Q: What is the target, and where is its site?

A: It is a DUF5753 domain-containing protein from Micromonosporaceae, possibly just one domain of it. The site spans several strands and neighbouring loops, and the binder is a 114-residue nanobody. All structures and outcomes here are computed predictions, not measurements.

Q: The target sequence is: MDRHADAARLRLDPHPSRTTVLDGAWWPHSTDAATELPALVKALSDLRGEITHVLLNPAEWDLPHPPRAAAGRSVARLGWYTSQPAGLVTVMSDFGRDRFDLLVVPPGASQGSADAALTAAADGGDERRAPELLAGIERAG

The starting nanobody is: QVQLVESGGGLVQAGGSLRLSCAASGSIASYMQTGWYRQAPGKQRELVAAIINGFPPYYADSVKGRFTLSRDNAKNTVYLQMNSLKPEDTAVYYCNVSSRRGYWGQGTQVTVSS

Co-folded model of the target and the binder:
Amino acid sequence: MDRHADAARLRLDPHPSRTTVLDGAWWPHSTDAATELPALVKALSDLRGEITHVLLNPAEWDLPHPPRAAAGRSVARLGWYTSQPAGLVTVMSDFGRDRFDLLVVPPGASQGSADAALTAAADGGDERRAPELLAGIERAG
Amino acid sequence: QVQLVESGGGLVQAGGSLRLSCAASGSIASYMQTGWYRQAPGKQRELVAAIINGFPPYYADSVKGRFTLSRDNAKNTVYLQMNSLKPEDTAVYYCNVSSRRGYWGQGTQVTVSS
């Protein structure tokens, strides 16, 4: 039995600045939103307070696309928009007062590519946008 | 940075209406949340209404159906139309915008008499 196999693989920029483009990266285990988003919400709620809203690009996730993700007592509303940049998830706490943008590393990325992407997205000095980082991961793969 | 200035508060009889305005010194369209909070004497500041980009507007249960939030991005102004006002709505109302960093106005007093 492995009770921690689904732990979120998440890396956050510890010192975000006014010019920060990404606040970190998340490497889900699958493209199953109903499984993966509650894990993200739990991990971020423990670190950043109650997560209330998440914006996602539906093209990157298997159907069905749930309207909410619940983790313990936290319930986040999910917004699914094709206009969300590829490889980007926008997470909000306190009804949008606190926002952070995360690169979504594809579940099938190699360990080396995923580690590089997590490091780059959590580096406050790296100003690349999520679609650019995602394209680099996919080319390396 | 953005500076926010609220206006439109005042004294009104119960059942009346007021329209609050919040003028911003710069663009507000890019902020993830734009909203109004209020604080009554002896109480904590509470969220009244917010535009949350990508979602329908949020309203506190106590104001649903009576208050309407709107934003005019060309004028960098946020409005709160308050109808059917009750004495319980008496408070200082604060405008807020936020994304990674939040900015507040100085507040405008609303007083609803019986």
């Amino acid at each position: 039995m492995d009770r921690h196999a689904d732990a979120a693989r998440l890396r956050l920029d510890p010192h975000p600045s006014r010019t920060t483009v990404l606040d970190g990266a998340w490497w889900p285990h699958s493209t199953d939103a109903a499984t993966e988003l509650p894990a993200l919400v739990k991990a971020l709620s423990d670190l950043r307070g109650e997560i209330t809203h998440v914006l996602l690009n539906p093209a990157e996730w298997d159907l069905p696309h749930p309207p909410r993700a619940a983790a313990g007592r936290s319930v986040a509303r999910l917004g699914w928009y094709t206009s969300q940049p590829a490889g980007l998830v926008t997470v909000m706490s306190d009804f949008g007062r606190d926002r952070f943008d995360l690169l979504v590393v594809p579940p099938g990325a190699s360990q080396g590519s995923a580690d590089a992407a997590l490091t780059a997205a959590a580096d406050g000095g790296d100003e690349r946008r999520a679609p650019e980082l995602l394209a680099g991961i996919e080319r390396a793969g | 940075q953005v500076q926010l200035v609220e206006s439109g508060g005042g004294l009104v009889q119960a059942g009346g209406s007021l329209r609050l305005s919040c003028a911003a010194s710069g663009s507000i369209a890019s902020y993830m949340q734009t909203g109004w909070y209020r604080q009554a004497p002896g109480k904590q500041r509470e969220l009244v209404a917010a535009i949350i980009n990508g979602f329908p507007p949020y309203y506190a249960d106590s104001v649903k159906g009576r208050f309407t939030l709107s934003r005019d991005n060309a004028k960098n102004t946020v409005y709160l139309q308050m109808n059917s006002l009750k004495p319980e709505d008496t408070a200082v109302y604060y405008c807020n915008v936020s994304s990674r960093r939040g900015y507040w106005g100085q507040g405008t007093q609303v007083t609803v008499s019986s």

Numbering each chain sequentially, without an antibody scheme, how do they meet?

A: The binder's CDR2 lies against strand residues, including the target's H53, L55, R77 and Y81, and against its loop residue F95. CDR1 touches the target's M92, G96, R97 and R99, while CDR3 reaches its R97, R99 and D23. This design is the first template, meaning the best so far, on which each candidate is built.

Q: Does the candidate with Y58F and S99G gain or lose predicted affinity relative to the template?

A: It loses predicted affinity. In CDR2, F58 rests on the target's F95 as the tyrosine did. In CDR3, S99 shares a backbone-to-backbone hydrogen bond with the target's R99, which G99 only grazes. Glycine may loosen the loop, though the edits are not separated.

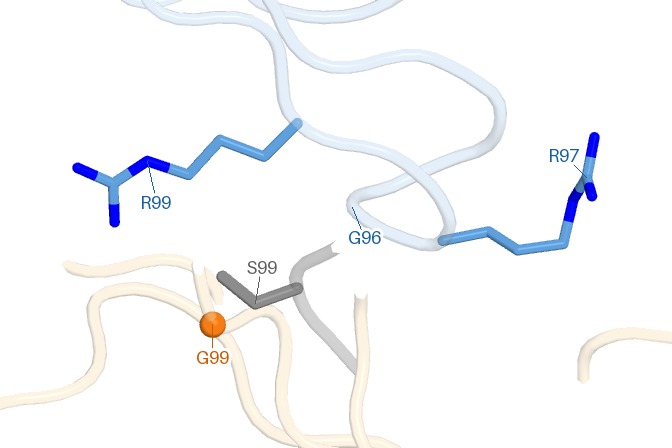
S99G near the target's G96, R97 and R99, with the old side chain gray, the new one orange and target residues blue. Throughout, dashed lines are the polar contacts of just the one model drawn; the text counts only contacts that most of the models share.

Q: Would you expect G54A and S98D to help this binder engage the target?

A: No, they should hinder it greatly, and no reliable pose emerges. In the template, CDR2's G54 hydrogen-bonds through its backbone to the target's Y81, and CDR3's S98 bonds to the backbone of the target's R97. Alanine may not suit a turn shaped by glycine, or aspartate may fit poorly despite the nearby arginines.

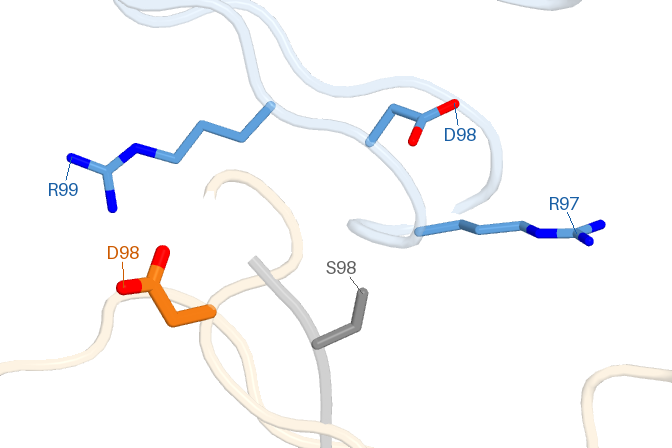
S98D beside the target's R97, D98 and R99.

Q: Would M32F and Q33F likely compromise the binder's hold?

A: Yes, the predicted hold weakens. In CDR1, F32 keeps the target's R99 but trades its M92 for L55 and T90. F33 keeps the glutamine's contacts with the target's G96 and R97 and adds F95. The rings touch new surface without benefit, perhaps because leaving M92 is costly.

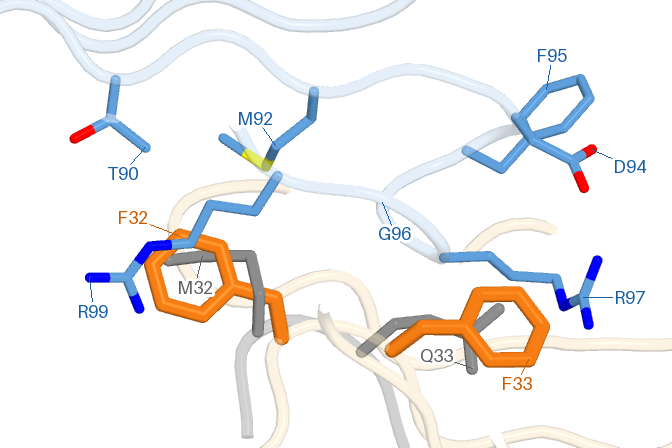
M32F and Q33F among the target's T90, M92, F95, G96, R97 and R99.

Q: Does the candidate with S30R, M32A, N53D and R100D retain less predicted affinity than the template?

A: Yes, far less, and its placement is uncertain. CDR3's R100 forms salt bridges with the target's D23 and D101, which an aspartate would probably repel. Alanine also shortens the side chain lying on the target's M92. The binder's S30 and N53 have little contact to lose.

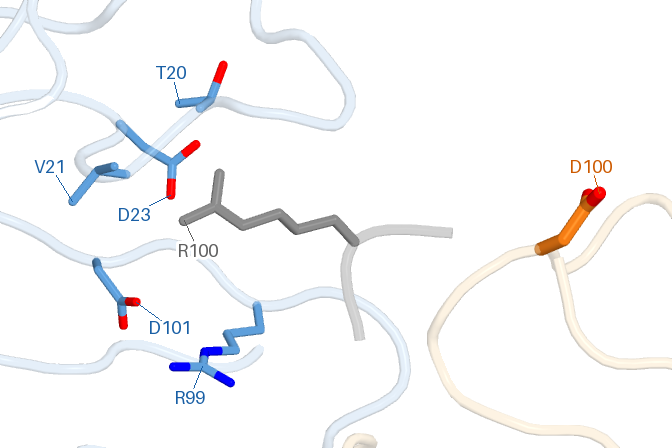
R100D, overlaid on the template's pose, near the target's D23, R99 and D101.

Q: True or false: Q33F, N96W, S99D and R101Y would outperform the template in binding.

A: False, they are predicted to underperform badly, with no dependable pose. Tyrosine removes the like-charge pairing of the binder's R101 with the target's R18, but any relief is outweighed. Tryptophan may crowd the target's R97, which CDR3's N96 just brushes, while Q33F and S99D alter established contacts on the same stretch.

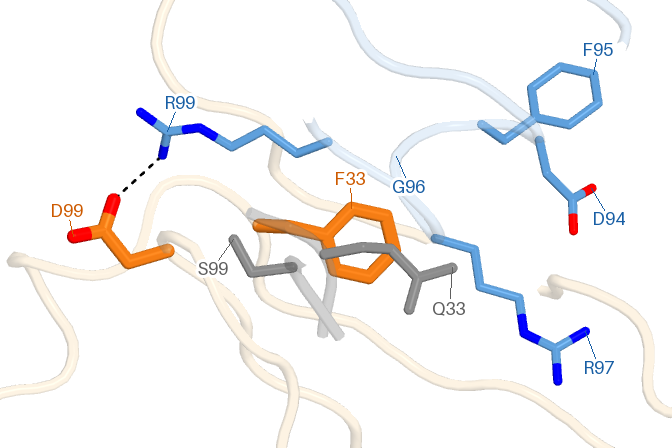
Q33F and S99D by the target's F95, G96, R97 and R99.

Q: Are G54F and R100N a gain or a loss for predicted binding?

A: Seemingly a large loss, with no settled pose. Neutral asparagine cannot replace the binder arginine's salt bridges to the target's D23 and D101. Phenylalanine also puts a ring where the binder's glycine approaches the target's Y81. Either could be responsible.

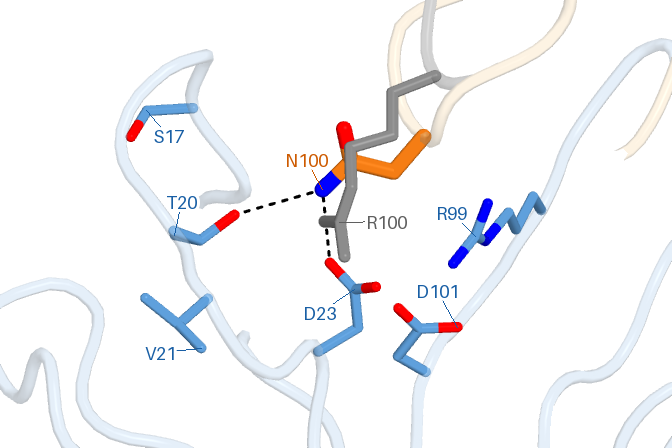
R100N near the target's T20, V21, D23 and D101.

Q: Do N53V and S99G gain or lose affinity in the model?

A: They lose modelled affinity. CDR2's N53 hardly reaches the target's L55, whereas V53 takes over the backbone hydrogen bond to the target's Y81 from the binder's G54. G99 again gives up the bond to the target's R99. That recurring loss casts suspicion on glycine at this position.

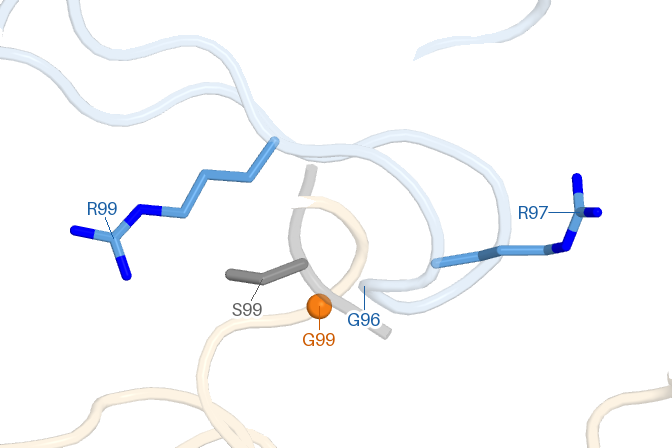
S99G alongside the target's G96, R97 and R99.

Q: Would you expect I52L, G54D, F55L and Y58E to improve engagement?

A: No, engagement should suffer severely, and the model cannot place the binder reliably. All are CDR2 edits. The template's I52 and Y58 lean on the target's F95, G54 bonds to its Y81, and F55 spreads across its H53, L55, R77, L78, G79 and M92. Reshaping so much probably spoils the fit.

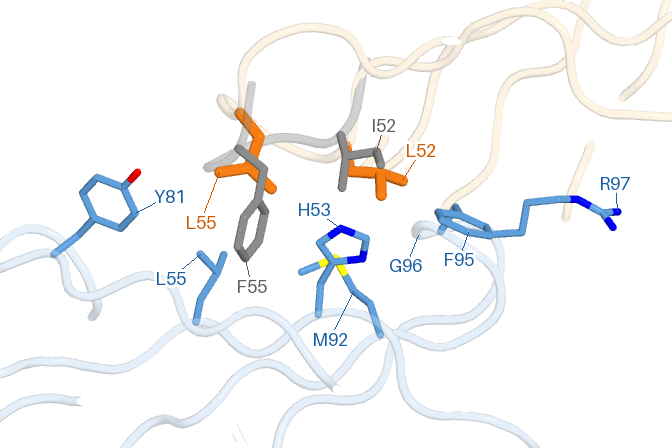
F55L and I52L, overlaid on the template's pose, near the target's H53, L55, Y81, M92 and F95.

Q: Would F55V and S98A likely compromise the hold?

A: Yes, the predicted hold is much weaker, with no trustworthy pose. Valine is probably too short to cover the strands beneath the binder's F55. Alanine also removes the hydroxyl that bonds to the backbone of the target's R97, so this candidate cannot distinguish the causes.

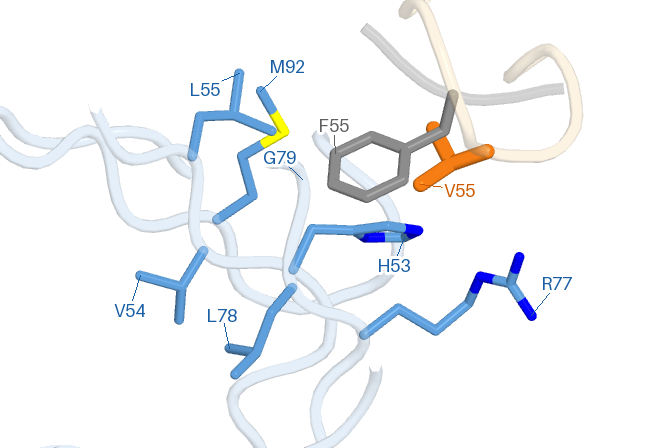
F55V against the target's H53, L55, R77, L78, G79 and M92.

Q: Does the candidate with M32I and Y58D retain less predicted affinity?

A: No, it is predicted to hold more. The binder's I32 stays on the target's M92 but leaves its R99. D58 keeps the tyrosine's contact with the target's F95, adding a hydrogen bond to its H53 and a salt bridge to its R77. A short acid plausibly suits these neighbours, although neither edit is isolated. The framework's Y37 also gains a bond to the backbone of the target's D94. Both edits enter the template.

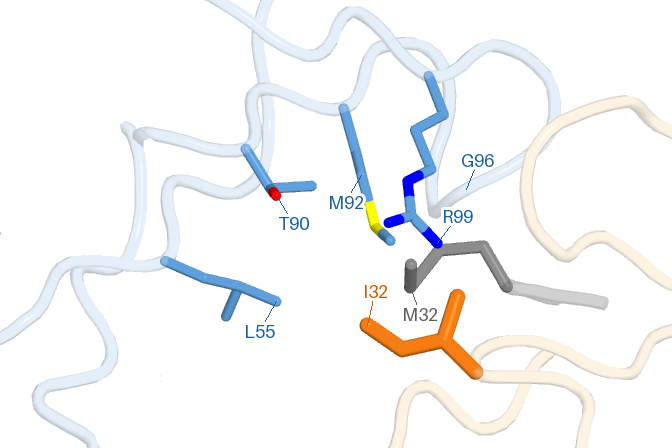
M32I near the target's L55, T90, M92 and R99.

Q: True or false: I52L, S98T, S99G and R100Y would outperform this new template.

A: False, predicted binding falls steeply and the pose is unresolved. The template's S98, S99 and R100 hydrogen-bond to the target's G96, R99, and T20 and V21, respectively. Tyrosine cannot keep the salt bridge to the target's D23, and leucine reshapes the packing against its H53, M92 and F95.

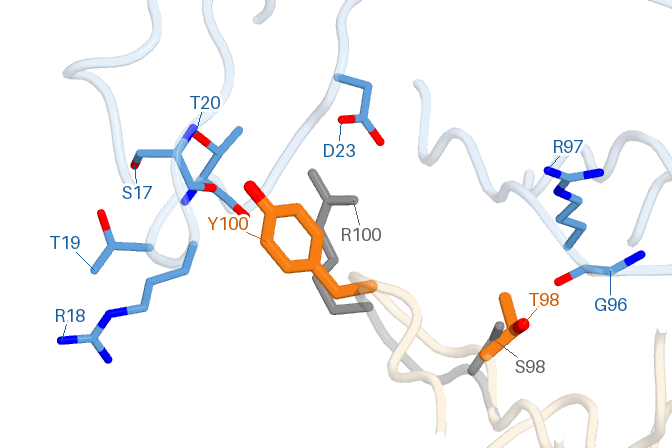
R100Y and S98T, overlaid on the template's pose, near the target's T20, D23, G96 and R97.

Q: Are T34L and G102E a predicted gain or loss?

A: Seemingly a heavy loss, without a convincing pose. Neither CDR1's T34 nor CDR3's G102 touches the target steadily, so contacts do not explain it. They may support the shape of the binder's loops.

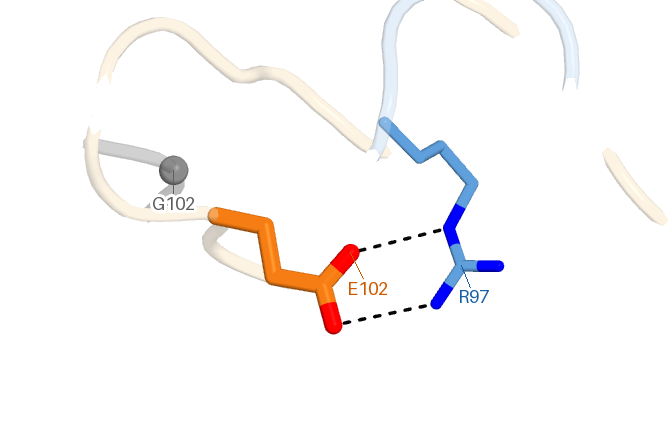
G102E with the target's R97.

Q: Do F55D and S99W raise or lower predicted affinity?

A: They lower it sharply, leaving no clear pose. Aspartate removes the ring lying across the target's strands, and the nearby target R77 apparently offers no rescue. Tryptophan adds considerable bulk where the binder's S99 bonds to the target's R99.

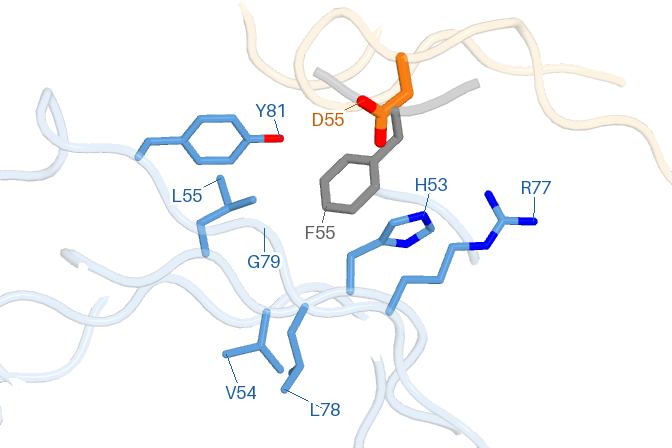
F55D, overlaid on the template's pose, near the target's H53, L55, R77 and Y81.

Q: Would you expect A50G and F55Y to help engagement?

A: No, they should hinder it greatly, and the placement is unreliable. Tyrosine adds only a hydroxyl, but there may be no room for it where the binder's F55 meets the target's L55, L78 and G79. Alternatively, glycine may destabilize CDR2, although A50 scarcely contacts the target's F95.

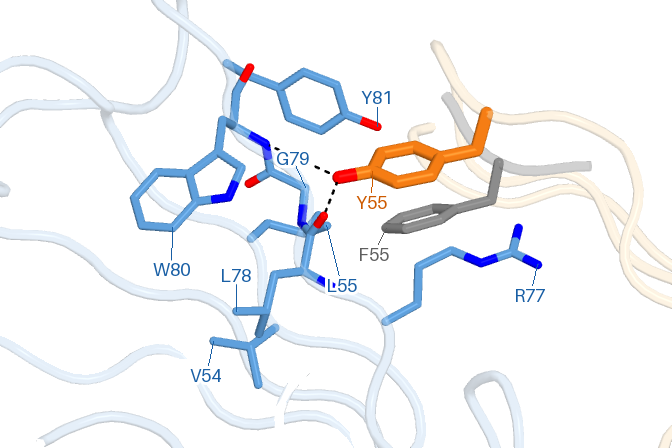
A view of F55Y with the target's L55, R77, L78, G79 and Y81.

Q: Would F55L, D58E, S99F and R101W likely compromise the hold?

A: Yes, the modelled hold weakens greatly. The binder's L55 merely skims the target's H53 and Y81, losing the ring's broad packing. E58 keeps the salt bridge to the target's R77 but not the bond to its H53. F99 loses the bond to the target's R99. W101 rests on the target's R18, giving up the arginine's links to its S17 and D23.

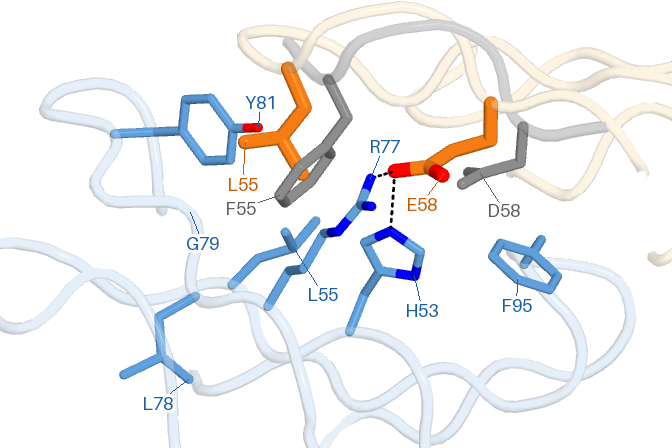
F55L and D58E near the target's H53, L55, R77, Y81 and F95.

Q: Does the candidate with I32P and N53G retain less predicted affinity?

A: Yes, much less, and no pose is well supported. Proline constrains the CDR1 backbone where I32 meets the target's M92. The binder's N53 only brushes the target's Y81, but a second glycine beside G54 may make CDR2 too flexible.

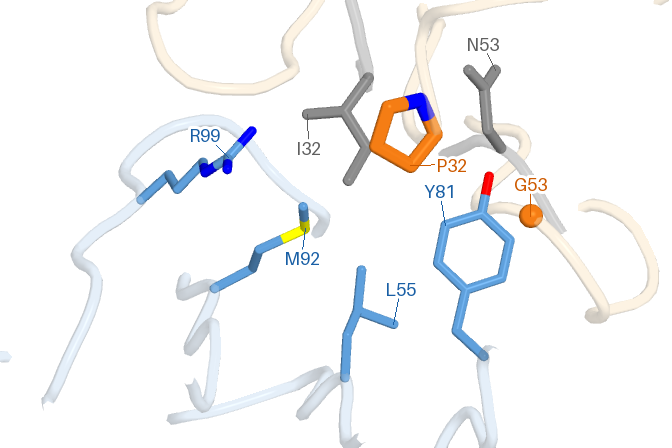
I32P and N53G near the target's L55, Y81, M92 and R99.

Q: True or false: I52V, S98A, S99N and R101G would outperform the template.

A: True, they are predicted to outperform it. The binder's smaller V52 keeps the target's H53, M92 and F95, releasing G96. A98 trades a hydrogen bond to the target's G96 for packing on its R97, and N99 bonds to its R99 through the side chain. G101 surrenders the links to the target's S17 and D23, but removes a positive charge near its arginines. The binder's P56 also gains a backbone bond to the target's R77.

Smaller side chains may let the loops settle closer, though no edit earns individual credit. Tolerance of S98A here suggests that F55V drove the earlier loss. All four edits join the template.

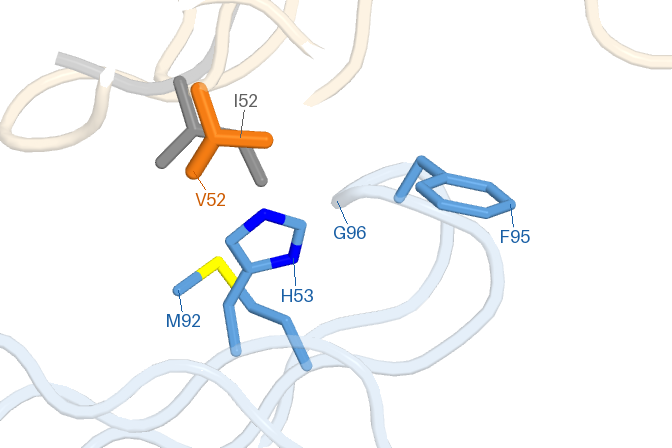
I52V among the target's H53, M92, F95 and G96.

Q: Are I32A, P57W, N96W and R100Q a gain or a loss in predicted binding?

A: Seemingly a major loss, with the pose in doubt. Alanine trims the binder's packing on the target's M92 and R99, and glutamine cannot form the salt bridge to its D23. The tryptophans may crowd the target's R77, which P57 grazes, and its R97, which N96 lies against.

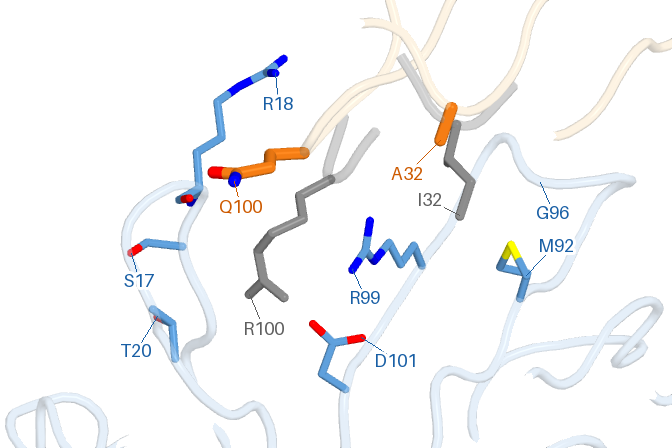
R100Q and I32A, overlaid on the template's pose, near the target's T20, M92, R99 and D101.

Q: Which design is best overall?

A: The one carrying M32I, I52V, Y58D, S98A, S99N and R101G. Its predicted binding is far better than the start's, with moderate confidence in the interface.

Its sequence is: QVQLVESGGGLVQAGGSLRLSCAASGSIASYIQTGWYRQAPGKQRELVAAIVNGFPPDYADSVKGRFTLSRDNAKNTVYLQMNSLKPEDTAVYYCNVANRGGYWGQGTQVTVSS

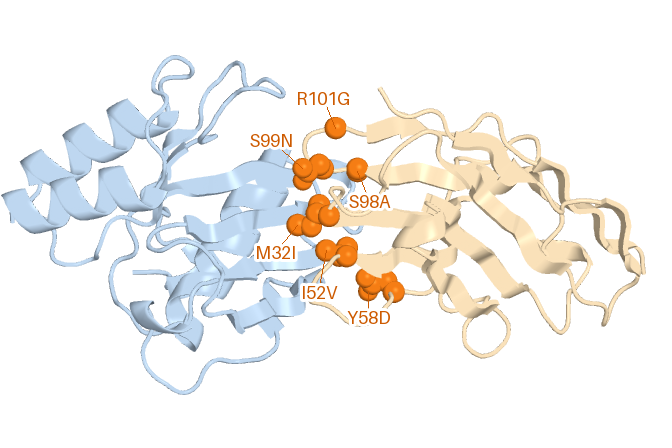
The whole final complex, with the target pale blue, the binder pale orange and side chains that differ from the start as orange spheres.

Q: What does this target want from a binder?

A: Because edits always come in groups, each preference is an inference. In CDR2, the predictions favor phenylalanine at 55 across the strands, glycine at 54 by the target's Y81, valine at 52 against its M92 and F95, and aspartate at 58 for its H53 and R77. In CDR1, they favor isoleucine at 32 on the target's M92.

In CDR3, they favor arginine at 100 for the target's D23, a small residue at 98 against its R97, and a compact hydrogen-bonding residue at 99 for its R99. The binder's Q33 and framework Y37, L47 and W104 complete the contact with the target's stretch from D94 to R97.

They disfavor replacing the binder's G54, F55 or R100, putting glycine at its position 99, and adding bulky aromatics to CDR1 or CDR3.